The target was a cupin domain-containing protein from Pseudomonadaceae, possibly one domain of a longer chain: MITYSSANKDDELVYIGSPESLGATTLSETEIKLYARLDLGGGEAPLTTGLFEVTKGRFRFTYPFSELATLIEGEIEITDESGNSVTYEGGDGRSWFIRKGATVIWDVKSEKARKSFFSATTDI

The starting binder was a nanobody of 125 residues: QVQLQESGGGLVQAGGSLRLSCAASGRTSYLTTMGWFRQAPGKEREFVAAISLSSGSTKYVDSVKGRFTISRDNSKNTVYLEMNSLKPEDTAVYYCGASPNVFGFDVKEASFLYWGQGTQVTVSS

Structure prediction before any mutation:
Amino acid sequence: MITYSSANKDDELVYIGSPESLGATTLSETEIKLYARLDLGGGEAPLTTGLFEVTKGRFRFTYPFSELATLIEGEIEITDESGNSVTYEGGDGRSWFIRKGATVIWDVKSEKARKSFFSATTDI
Amino acid sequence: QVQLQESGGGLVQAGGSLRLSCAASGRTSYLTTMGWFRQAPGKEREFVAAISLSSGSTKYVDSVKGRFTISRDNSKNTVYLEMNSLKPEDTAVYYCGASPNVFGFDVKEASFLYWGQGTQVTVSS
């Protein structure tokens, strides 16, 4: 059993590149760095879970997987293709679900933001 | 956070064979893809072959299909490139690359965050 909570906000993560490393597109001038800890999966595994952290900036991402995620720390705004936006704050208890194939814009407002997540690469 | 060390390059006559090795050390548990790129003098670095460390799936550039084989050892920390039927146009510096692609099996150069120093392969006619 693995627990994800605010206690994970300072866990050590591994640098995994930039939004372009995931097939996303950076939209802001500031360099965006990505970090992760994978507790299950990665690569071509059908199911993945862990921690993910991103530094301040904006990027566009078309999801190659479906994701359920909860923000542990920071402030982000997610905007869908219809222009609907939601702002999430770490510790507010809200989660998002984004279906494979959806395109969104992430706007990381804080110096960094960290989420717990579960993702699936298969259609559901 | 990851170091890559290539070996196995050298001089070989056309039609010959070489085996390249790339050993990864450091925080290798997050690596999901390893592969080979090459750069001939005056040319851009090009993709050669890659292997998914999660699935064992492989990808090759068309010009090496049937001649080159990428594989990995049981630890998944070392990958090999078996190069057979070598041609003078295979002459290049061969670079090992590794990716912490947390999702998918992408062989674009930008997805490879860690690089070795390169090993020279020279194929004489």
């Amino acid at each position: 059993m693995i627990t994800y909570s605010s206690a994970n906000k300072d866990d050590e993560l591994v640098y995994i590149g930039s939004p372009e490393s995931l097939g996303a597109t950076t939209l802001s001038e500031t360099e965006i760095k990505l970090y992760a800890r994978l507790d299950l999966g990665g690569g071509e595994a059908p199911l993945t879970t862990g921690l993910f952290e991103v530094t301040k900036g904006r990027f566009r991402f078309t999801y190659p997987f479906s994701e359920l995620a909860t923000l542990i720390e920071g402030e982000i705004e997610i905007t869908d293709e219809s222009g609907n936006s939601v702002t999430y704050e770490g510790g507010d208890g809200r989660s998002w679900f984004i279906r494979k194939g959806a395109t969104v814009i992430w706007d990381v407002k804080s110096e960094k933001a960290r989420k717990s997540f579960f993702s699936a690469t298969t259609d559901i | 956070q990851v170091q890559l060390q290539e070996s196995g390059g050298g001089l070989v006559q056309a039609g010959g064979s070489l085996r390249l090795s790339c050993a990864a050390s450091g925080r290798t548990s997050y690596l999901t893809t390893m592969g080979w790129f090459r750069q001939a003098p005056g040319k851009e670095r090009e993709f050669v072959a890659a292997i998914s460390l999660s699935s064992g799936s492989t990808k090759y550039v068309d010009s090496v299909k049937g001649r080159f084989t990428i594989s990995r050892d049981n630890s998944k920390n070392t990958v090999y490139l078996e190069m057979n039927s070598l041609k003078p146009e295979d002459t290049a510096v061969y670079y090992c690359g590794a990716s912490p692609n947390v999702f998918g099996f992408d062989v674009k150069e930008a997805s490879f965050l860690y690089w070795g120093q390169g090993t020279q392969v020279t194929v004489s006619s």

Both chains are numbered sequentially, without an antibody numbering scheme. Every structure and binding outcome described here was predicted by computer, not measured.

The site on the target included a strand from Val14 to Gly17, nearby Leu38, a short helix from Glu20 to Leu22, and a loop of three glycines leading into Glu44. The nanobody's CDR3 made most of the starting contacts, pairing backbone to backbone with the target's Gly43 and placing hydrophobic side chains against Ile16, Leu38 and Phe65. Serines in CDR2 hydrogen-bonded to the target's Glu44, while CDR1 reached Glu12, Val14 and Gly43.

## Variant 1: Arg27His

Arg27His, in CDR1, left the modelled interface essentially unchanged. The arginine had formed a salt bridge with the target's Glu12, whereas the shorter, mostly neutral histidine found no lasting partner. That bridge apparently contributed little, as is common for charge pairs exposed to water. The starting design stayed in place.

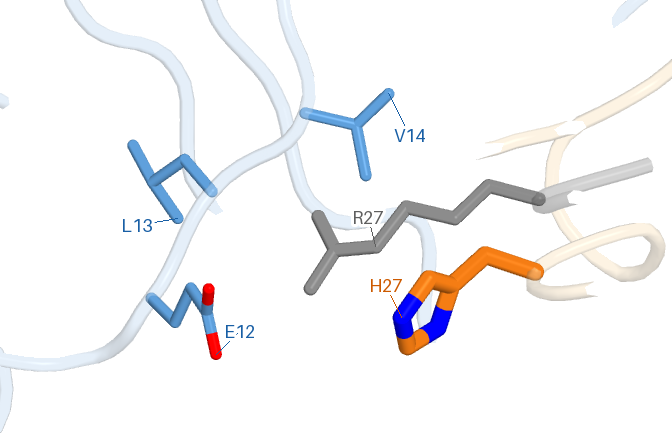
Arg27His near the target's Glu12, Leu13 and Val14, with the old side chain in gray, the new one in orange and target residues in blue. In every panel, a dashed line is a polar contact in that particular model; the text follows the consensus of the predictions, so the two can differ.

## Variant 2: Ser54Val

The calculation was indifferent to Ser54Val in CDR2. Serine had hydrogen-bonded to the backbone of the target's Glu44, and valine, which has no hydroxyl, rested against Ala45 instead. A small nonpolar contact may have offset the lost polar one. The substitution was not kept.

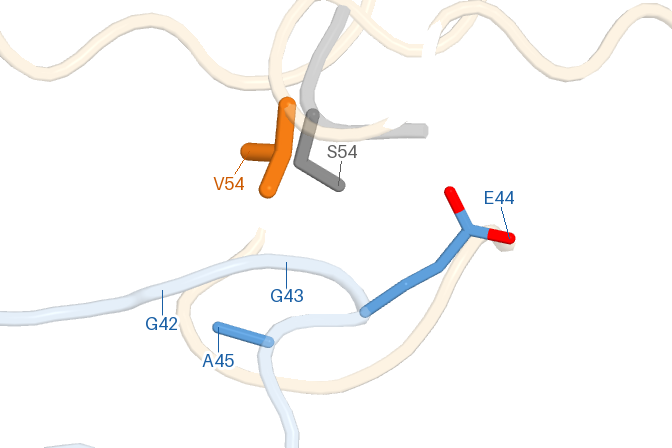
Ser54Val beside the target's Gly43, Glu44 and Ala45.

## Variant 3: Lys108Arg

With Lys108Arg in CDR3, the modelled interface improved. Lysine had made no persistent contact, but arginine hydrogen-bonded to the backbone of the target's Glu20. Since both are positively charged, the gain probably came from how the side chain fitted against the helix. The binder's Phe103 lost its contact with the target's Thr48, yet this became the best design so far.

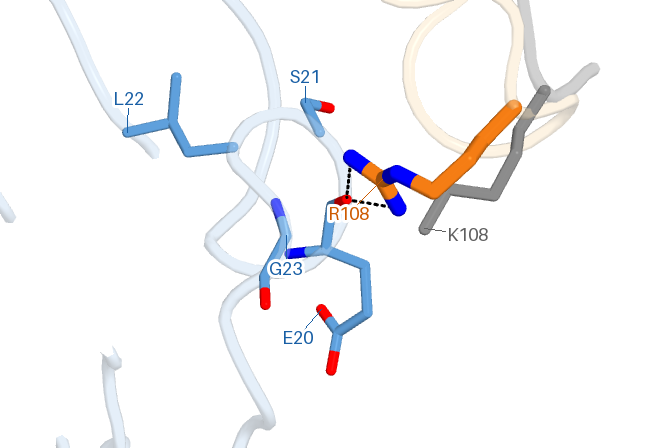
Lys108Arg and the target's Glu20, Ser21, Leu22 and Gly23.

## Variant 4: Val102Ile + Phe103Tyr

Val102Ile + Phe103Tyr, side by side in CDR3, was favored by the calculation. Isoleucine preserved valine's contacts with the target's Ile16 and Leu38, along with the backbone hydrogen bond to Gly43. Tyrosine still lay against the target's Leu22 and Phe65, but gave up phenylalanine's contacts with Phe61 and Pro64.

Isoleucine's extra carbon may have filled the hydrophobic patch more snugly, though neither substitution could be credited separately. Both were carried forward.

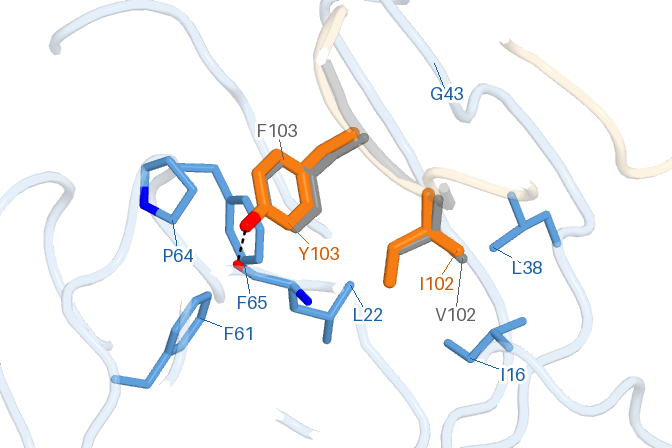
Val102Ile + Phe103Tyr among the target's Ile16, Leu22, Leu38 and Phe65.

## Variant 5: Thr32Lys + Ser52His

The modelled interface deteriorated sharply with Thr32Lys + Ser52His. Thr32 in CDR1 had touched the target's Gly43, and Ser52 in CDR2 had hydrogen-bonded to Glu44. Afterwards the nanobody could not be placed reliably on the target. Two larger side chains may have crowded the glycine-rich loop, although either could have been responsible. The pair was discarded.

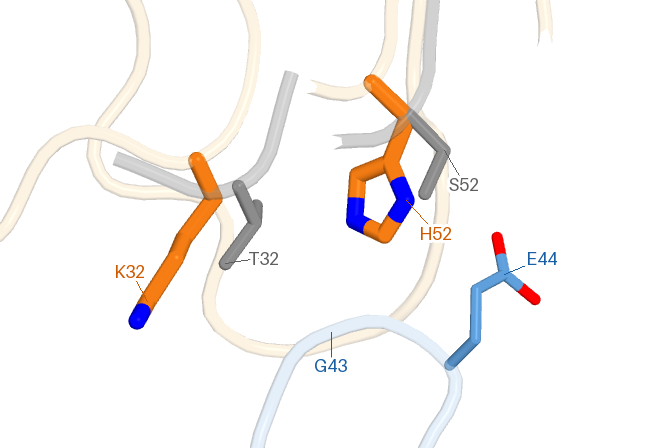
Thr32Lys + Ser52His by the target's Gly43 and Glu44.

## Variant 6: Thr32Asp

Thr32Asp improved the modelled interface. Aspartate only grazed the target's Gly43, where threonine had sat more firmly. Meanwhile, the hydrogen bond from the binder's Ser52 to the target's Glu44 gave way to one from Ser57. The benefit may have come from this resettling of CDR2, since aspartate's own contact did not explain it. Asp32 joined the best design so far.

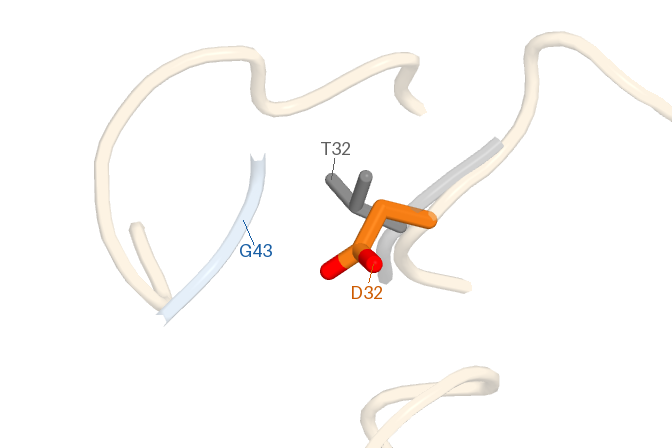
Thr32Asp next to the target's Gly43.

## Variant 7: Tyr103Gly + Phe105Pro

Tyr103Gly + Phe105Pro was strongly disfavored by the calculation. In the best design so far, Tyr103 touched the target's Thr48 and Phe65, and Phe105 lay along Glu44. With both rings gone, no dependable binding arrangement emerged. Glycine loosens a backbone and proline restricts it, so CDR3 may have lost its shape as well as its contact surface. Neither substitution was kept.

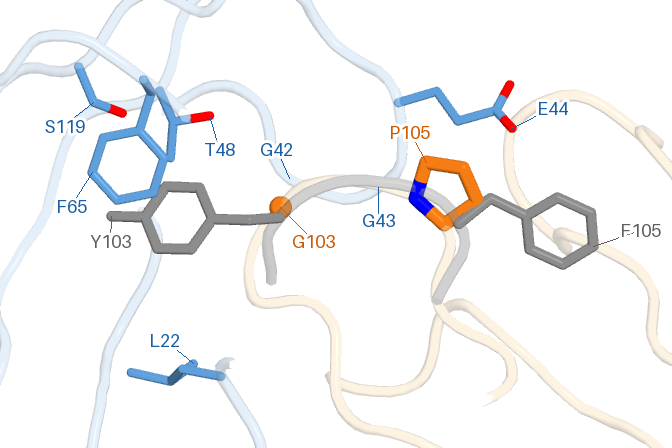
Tyr103Gly + Phe105Pro with the target's Leu22, Glu44, Thr48 and Phe65.

## Variant 8: Ser52Tyr

Under Ser52Tyr, the modelled interface deteriorated badly. Serine had been only lightly in touch with the target's Glu44, and tyrosine pressed against it. The binder's Phe105 moved from Glu44 to the target's Phe65, while its Asn101 gained a contact with Leu38 and bonded to Gly43 through its side chain instead of its backbone.

The bulky ring seems to have won its contact at the cost of disturbing CDR3, and Ser52 was retained.

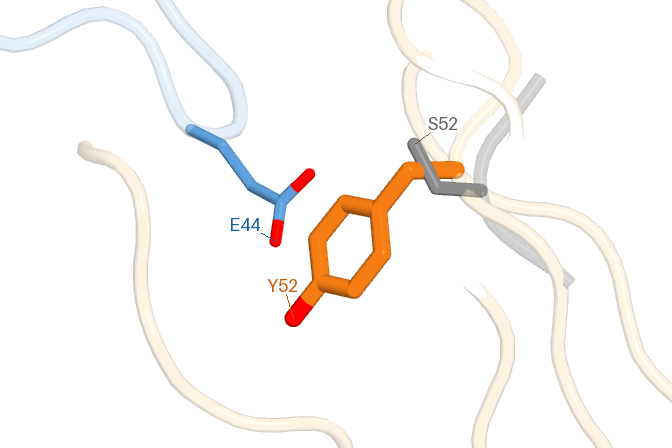
Ser52Tyr at the target's Glu44.

## Variant 9: Tyr103Met

The calculation heavily disfavored Tyr103Met. Tyrosine had contacted the target's Thr48 and Phe65, whereas methionine met Leu22, Pro64 and Phe65. Elsewhere, hydrogen bonds disappeared between the binder's Ser57 and the target's Glu44, and between the binder's Ile102 and the target's Gly43. Hydrophobic character was evidently not enough, perhaps because a flexible chain braces the loop less well than a rigid ring. Tyr103 stayed.

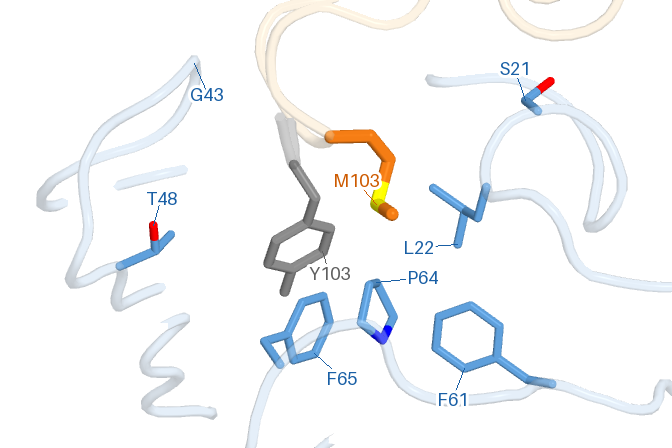
Tyr103Met with the target's Leu22, Thr48, Pro64 and Phe65.

## Variant 10: Asp106Ser

Asp106Ser, in CDR3, was favored by the calculation. Aspartate had brushed the target's Ser21, and serine made no lasting contact, but the surrounding residues shifted. The binder's Tyr103 left the target's Phe65 and gained a hydrogen bond to the backbone of Ile16. The binder's Asn101 and Asp32 settled against the target's Gly42 and Gly43 respectively, while Ile102 lost its contact with Leu22 and its backbone bond to Gly43.

Removing a negative charge near the helix that carries the target's Glu20 may have let CDR3 seat more comfortably. This became the best design so far.

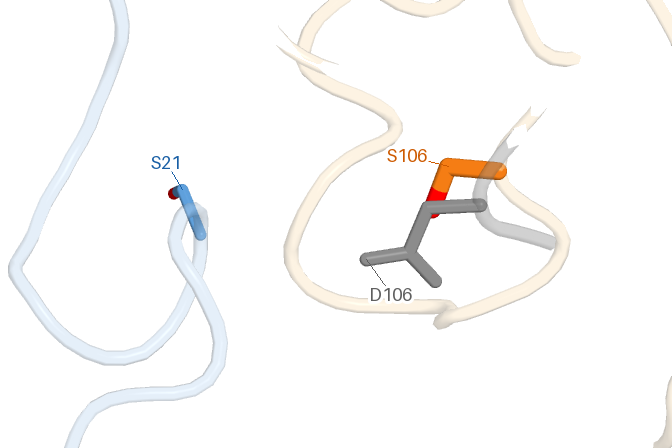
Asp106Ser near the target's Ser21.

## Variant 11: Arg108Lys

Restoring the original residue with Arg108Lys caused a steep deterioration of the modelled interface. By now, arginine was hydrogen-bonding to the backbone of the target's Glu20 and Ser21 and lying across Leu22 and Gly23. Lysine managed only a faint touch on Gly23. As in variant 3, positive charge alone did not appear to be what this spot rewarded, and Arg108 remained.

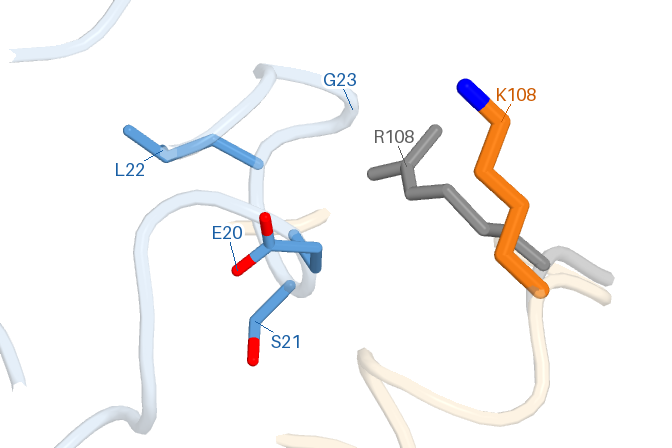
Arg108Lys along the target's Glu20, Ser21, Leu22 and Gly23.

## Variant 12: Tyr103Phe + Arg108Lys

Tyr103Phe + Arg108Lys was disfavored by a wide margin. Tyrosine had bonded to the backbone of the target's Ile16 and nestled against Ile16, Ser21 and Leu22, while arginine had held the stretch from Glu20 to Gly23. The variant could not be positioned with any certainty. Lysine had been very costly by itself, so the effect of losing tyrosine's hydroxyl remained unclear. Both were dropped.

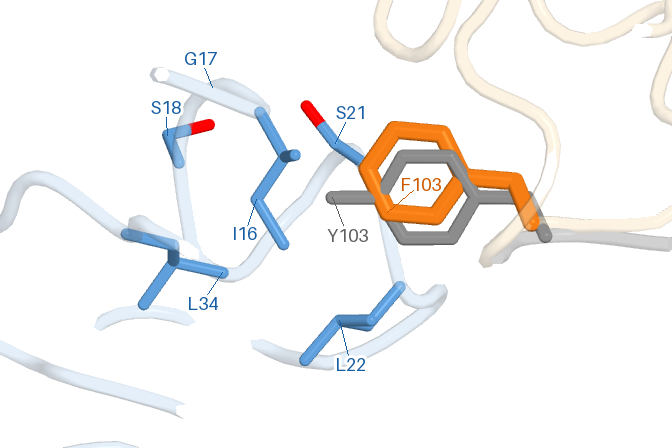
Tyr103Phe with the target's Ile16, Ser21, Leu22 and Leu34.

## Variant 13: Leu113Gly

The modelled interface deteriorated greatly with Leu113Gly. This CDR3 leucine had covered the target's Ile16 and Gly17, and glycine made no stable contact. The nanobody shifted, and its Tyr103 lost the bond to the target's Ile16 and returned to Phe65. The binder's Asp32 and Asn101 lost their packing against the glycine loop, and new contacts from its Ile102 and Gly104 did not compensate. Leucine probably anchored this edge of the interface, and it was retained.

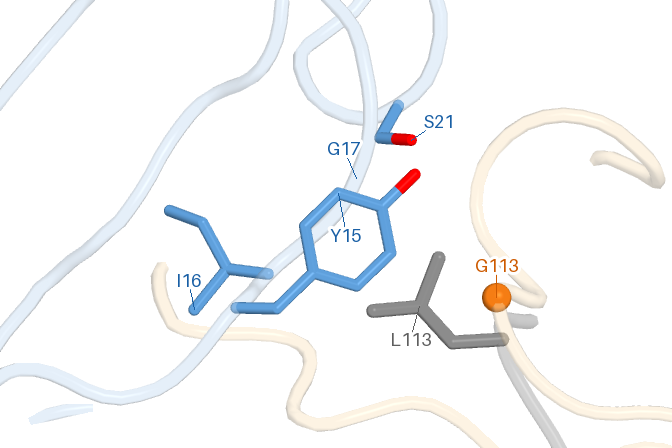
Leu113Gly over the target's Tyr15, Ile16 and Gly17.

## Variant 14: Ser111Pro

Ser111Pro, also in CDR3, was strongly disfavored. Serine had rested against the target's Ser21, but with proline the prediction offered no trustworthy placement of the nanobody. Proline lacks a backbone amide hydrogen and allows few backbone angles, so it may have distorted the segment between the binder's Arg108 and Leu113. It was not adopted.

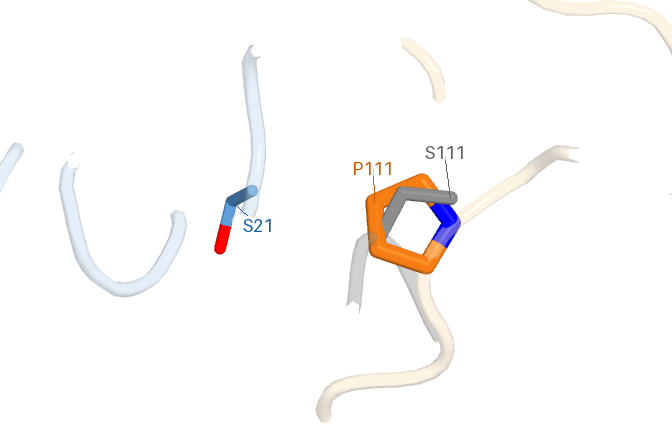
Ser111Pro beside the target's Ser21.

## Variant 15: Ser52Glu + Tyr103Phe

With Ser52Glu + Tyr103Phe, the modelled interface deteriorated severely. Where serine had hardly met the target's Glu44, glutamate bonded to its backbone but brought two negative charges close together. The binder's Ser55 and Ser57 both lost their bonds to Glu44, and its Asp32 came away from Gly43.

Phenylalanine, lacking the hydroxyl that had bonded to the target's Ile16, lay against Leu22, Phe65 and Phe117. The binder's Ser111 did gain a bond to the backbone of the target's Ser21. Charge repulsion and the missing hydroxyl were both plausible causes of the decline, and neither substitution was kept.

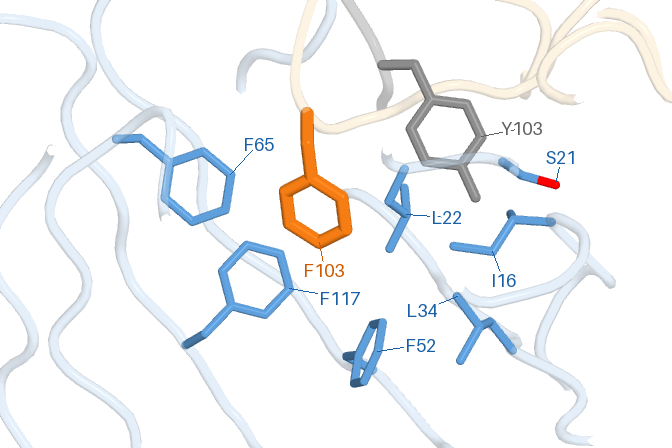
Tyr103Phe with the target's Ile16, Leu22, Phe65 and Phe117.

## Variant 16: Tyr114Lys

The calculation disfavored Tyr114Lys, at the end of CDR3. Tyrosine had only skimmed the target's Tyr15, and lysine held no contact. Much as with Leu113Gly, the binder's Tyr103 traded its bond to the target's Ile16 for contact with Phe65, and Asp32 and Asn101 loosened from the glycine loop. The binder's Ile102 regained Leu22 and its bond to Gly43. Tyr114 may have mattered mainly by supporting the shape of CDR3, and it stayed.

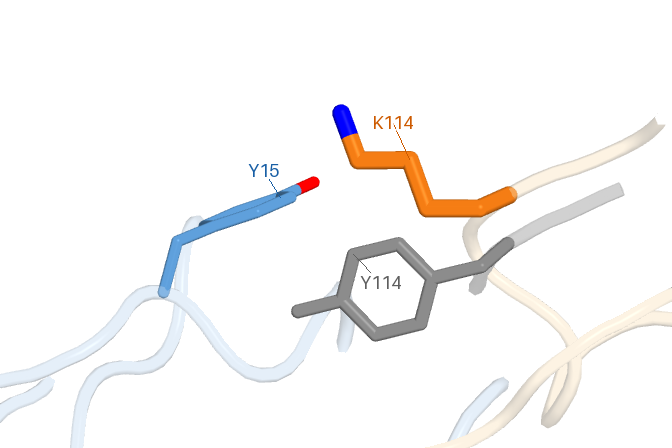
Tyr114Lys near the target's Tyr15.

## Variant 17: Arg108Leu

Arg108Leu made no appreciable difference to the modelled interface. Leucine lightly touched the target's Glu20, Ser21, Leu22 and Gly23, without arginine's hydrogen bonds. Neither those bonds nor a positive charge was therefore essential in the prediction. Arginine and leucine both spanned this stretch whereas lysine did not, which may have mattered, but such light contacts did not fully explain the tie. Arg108 was left in place.

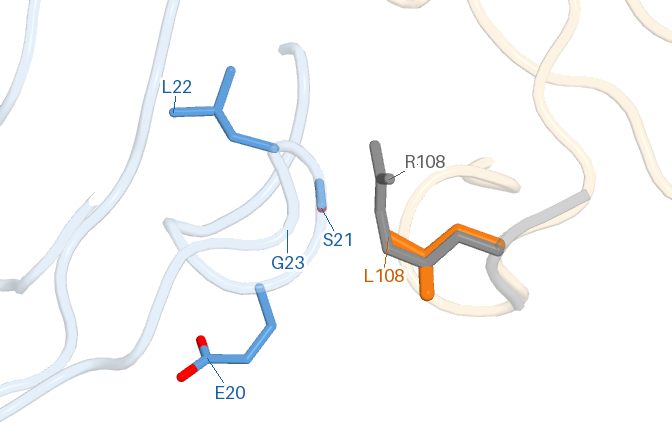
Arg108Leu against the target's Glu20, Ser21, Leu22 and Gly23.

## The resulting design

The overall best was variant 10, carrying Thr32Asp + Val102Ile + Phe103Tyr + Asp106Ser + Lys108Arg. The calculation favored it far above the starting nanobody and modelled its interface with confidence.

Its sequence was: QVQLQESGGGLVQAGGSLRLSCAASGRTSYLDTMGWFRQAPGKEREFVAAISLSSGSTKYVDSVKGRFTISRDNSKNTVYLEMNSLKPEDTAVYYCGASPNIYGFSVREASFLYWGQGTQVTVSS

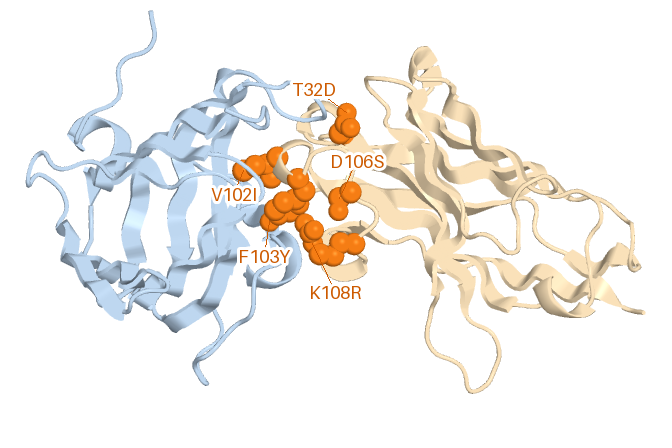
The whole final complex, with the target in pale blue, the binder in pale orange and side chains that differ from the start as orange spheres.

## What this target wants from a binder

The predictions favored a CDR3 that covered the target's Ile16 and the neighboring helix. That meant a branched hydrophobic residue at binder position 102 against Ile16 and Leu38, tyrosine at 103 bonding to the backbone of Ile16, and leucine at 113 over Ile16 and Gly17. Position 108 did best with arginine or leucine along the helix, next to the small Ala110 and Ser111. Serine was preferred to aspartate at 106, and tyrosine to lysine at 114.

At the target's glycine-rich loop, the favored arrangement had the binder's Asn101 and Asp32 meeting Gly43, and its Phe105, Ser55 and Ser57 surrounding Glu44. Every variant that enlarged Ser52 fared poorly, though only tyrosine was tried alone. Binder positions 27 and 54 each tolerated a substitution.

The calculation argued against bulk at binder position 52, a flexible side chain at 103, lysine at 108, proline at 111 and glycine at 113. It also suggested caution with a negative charge right beside the target's Glu44.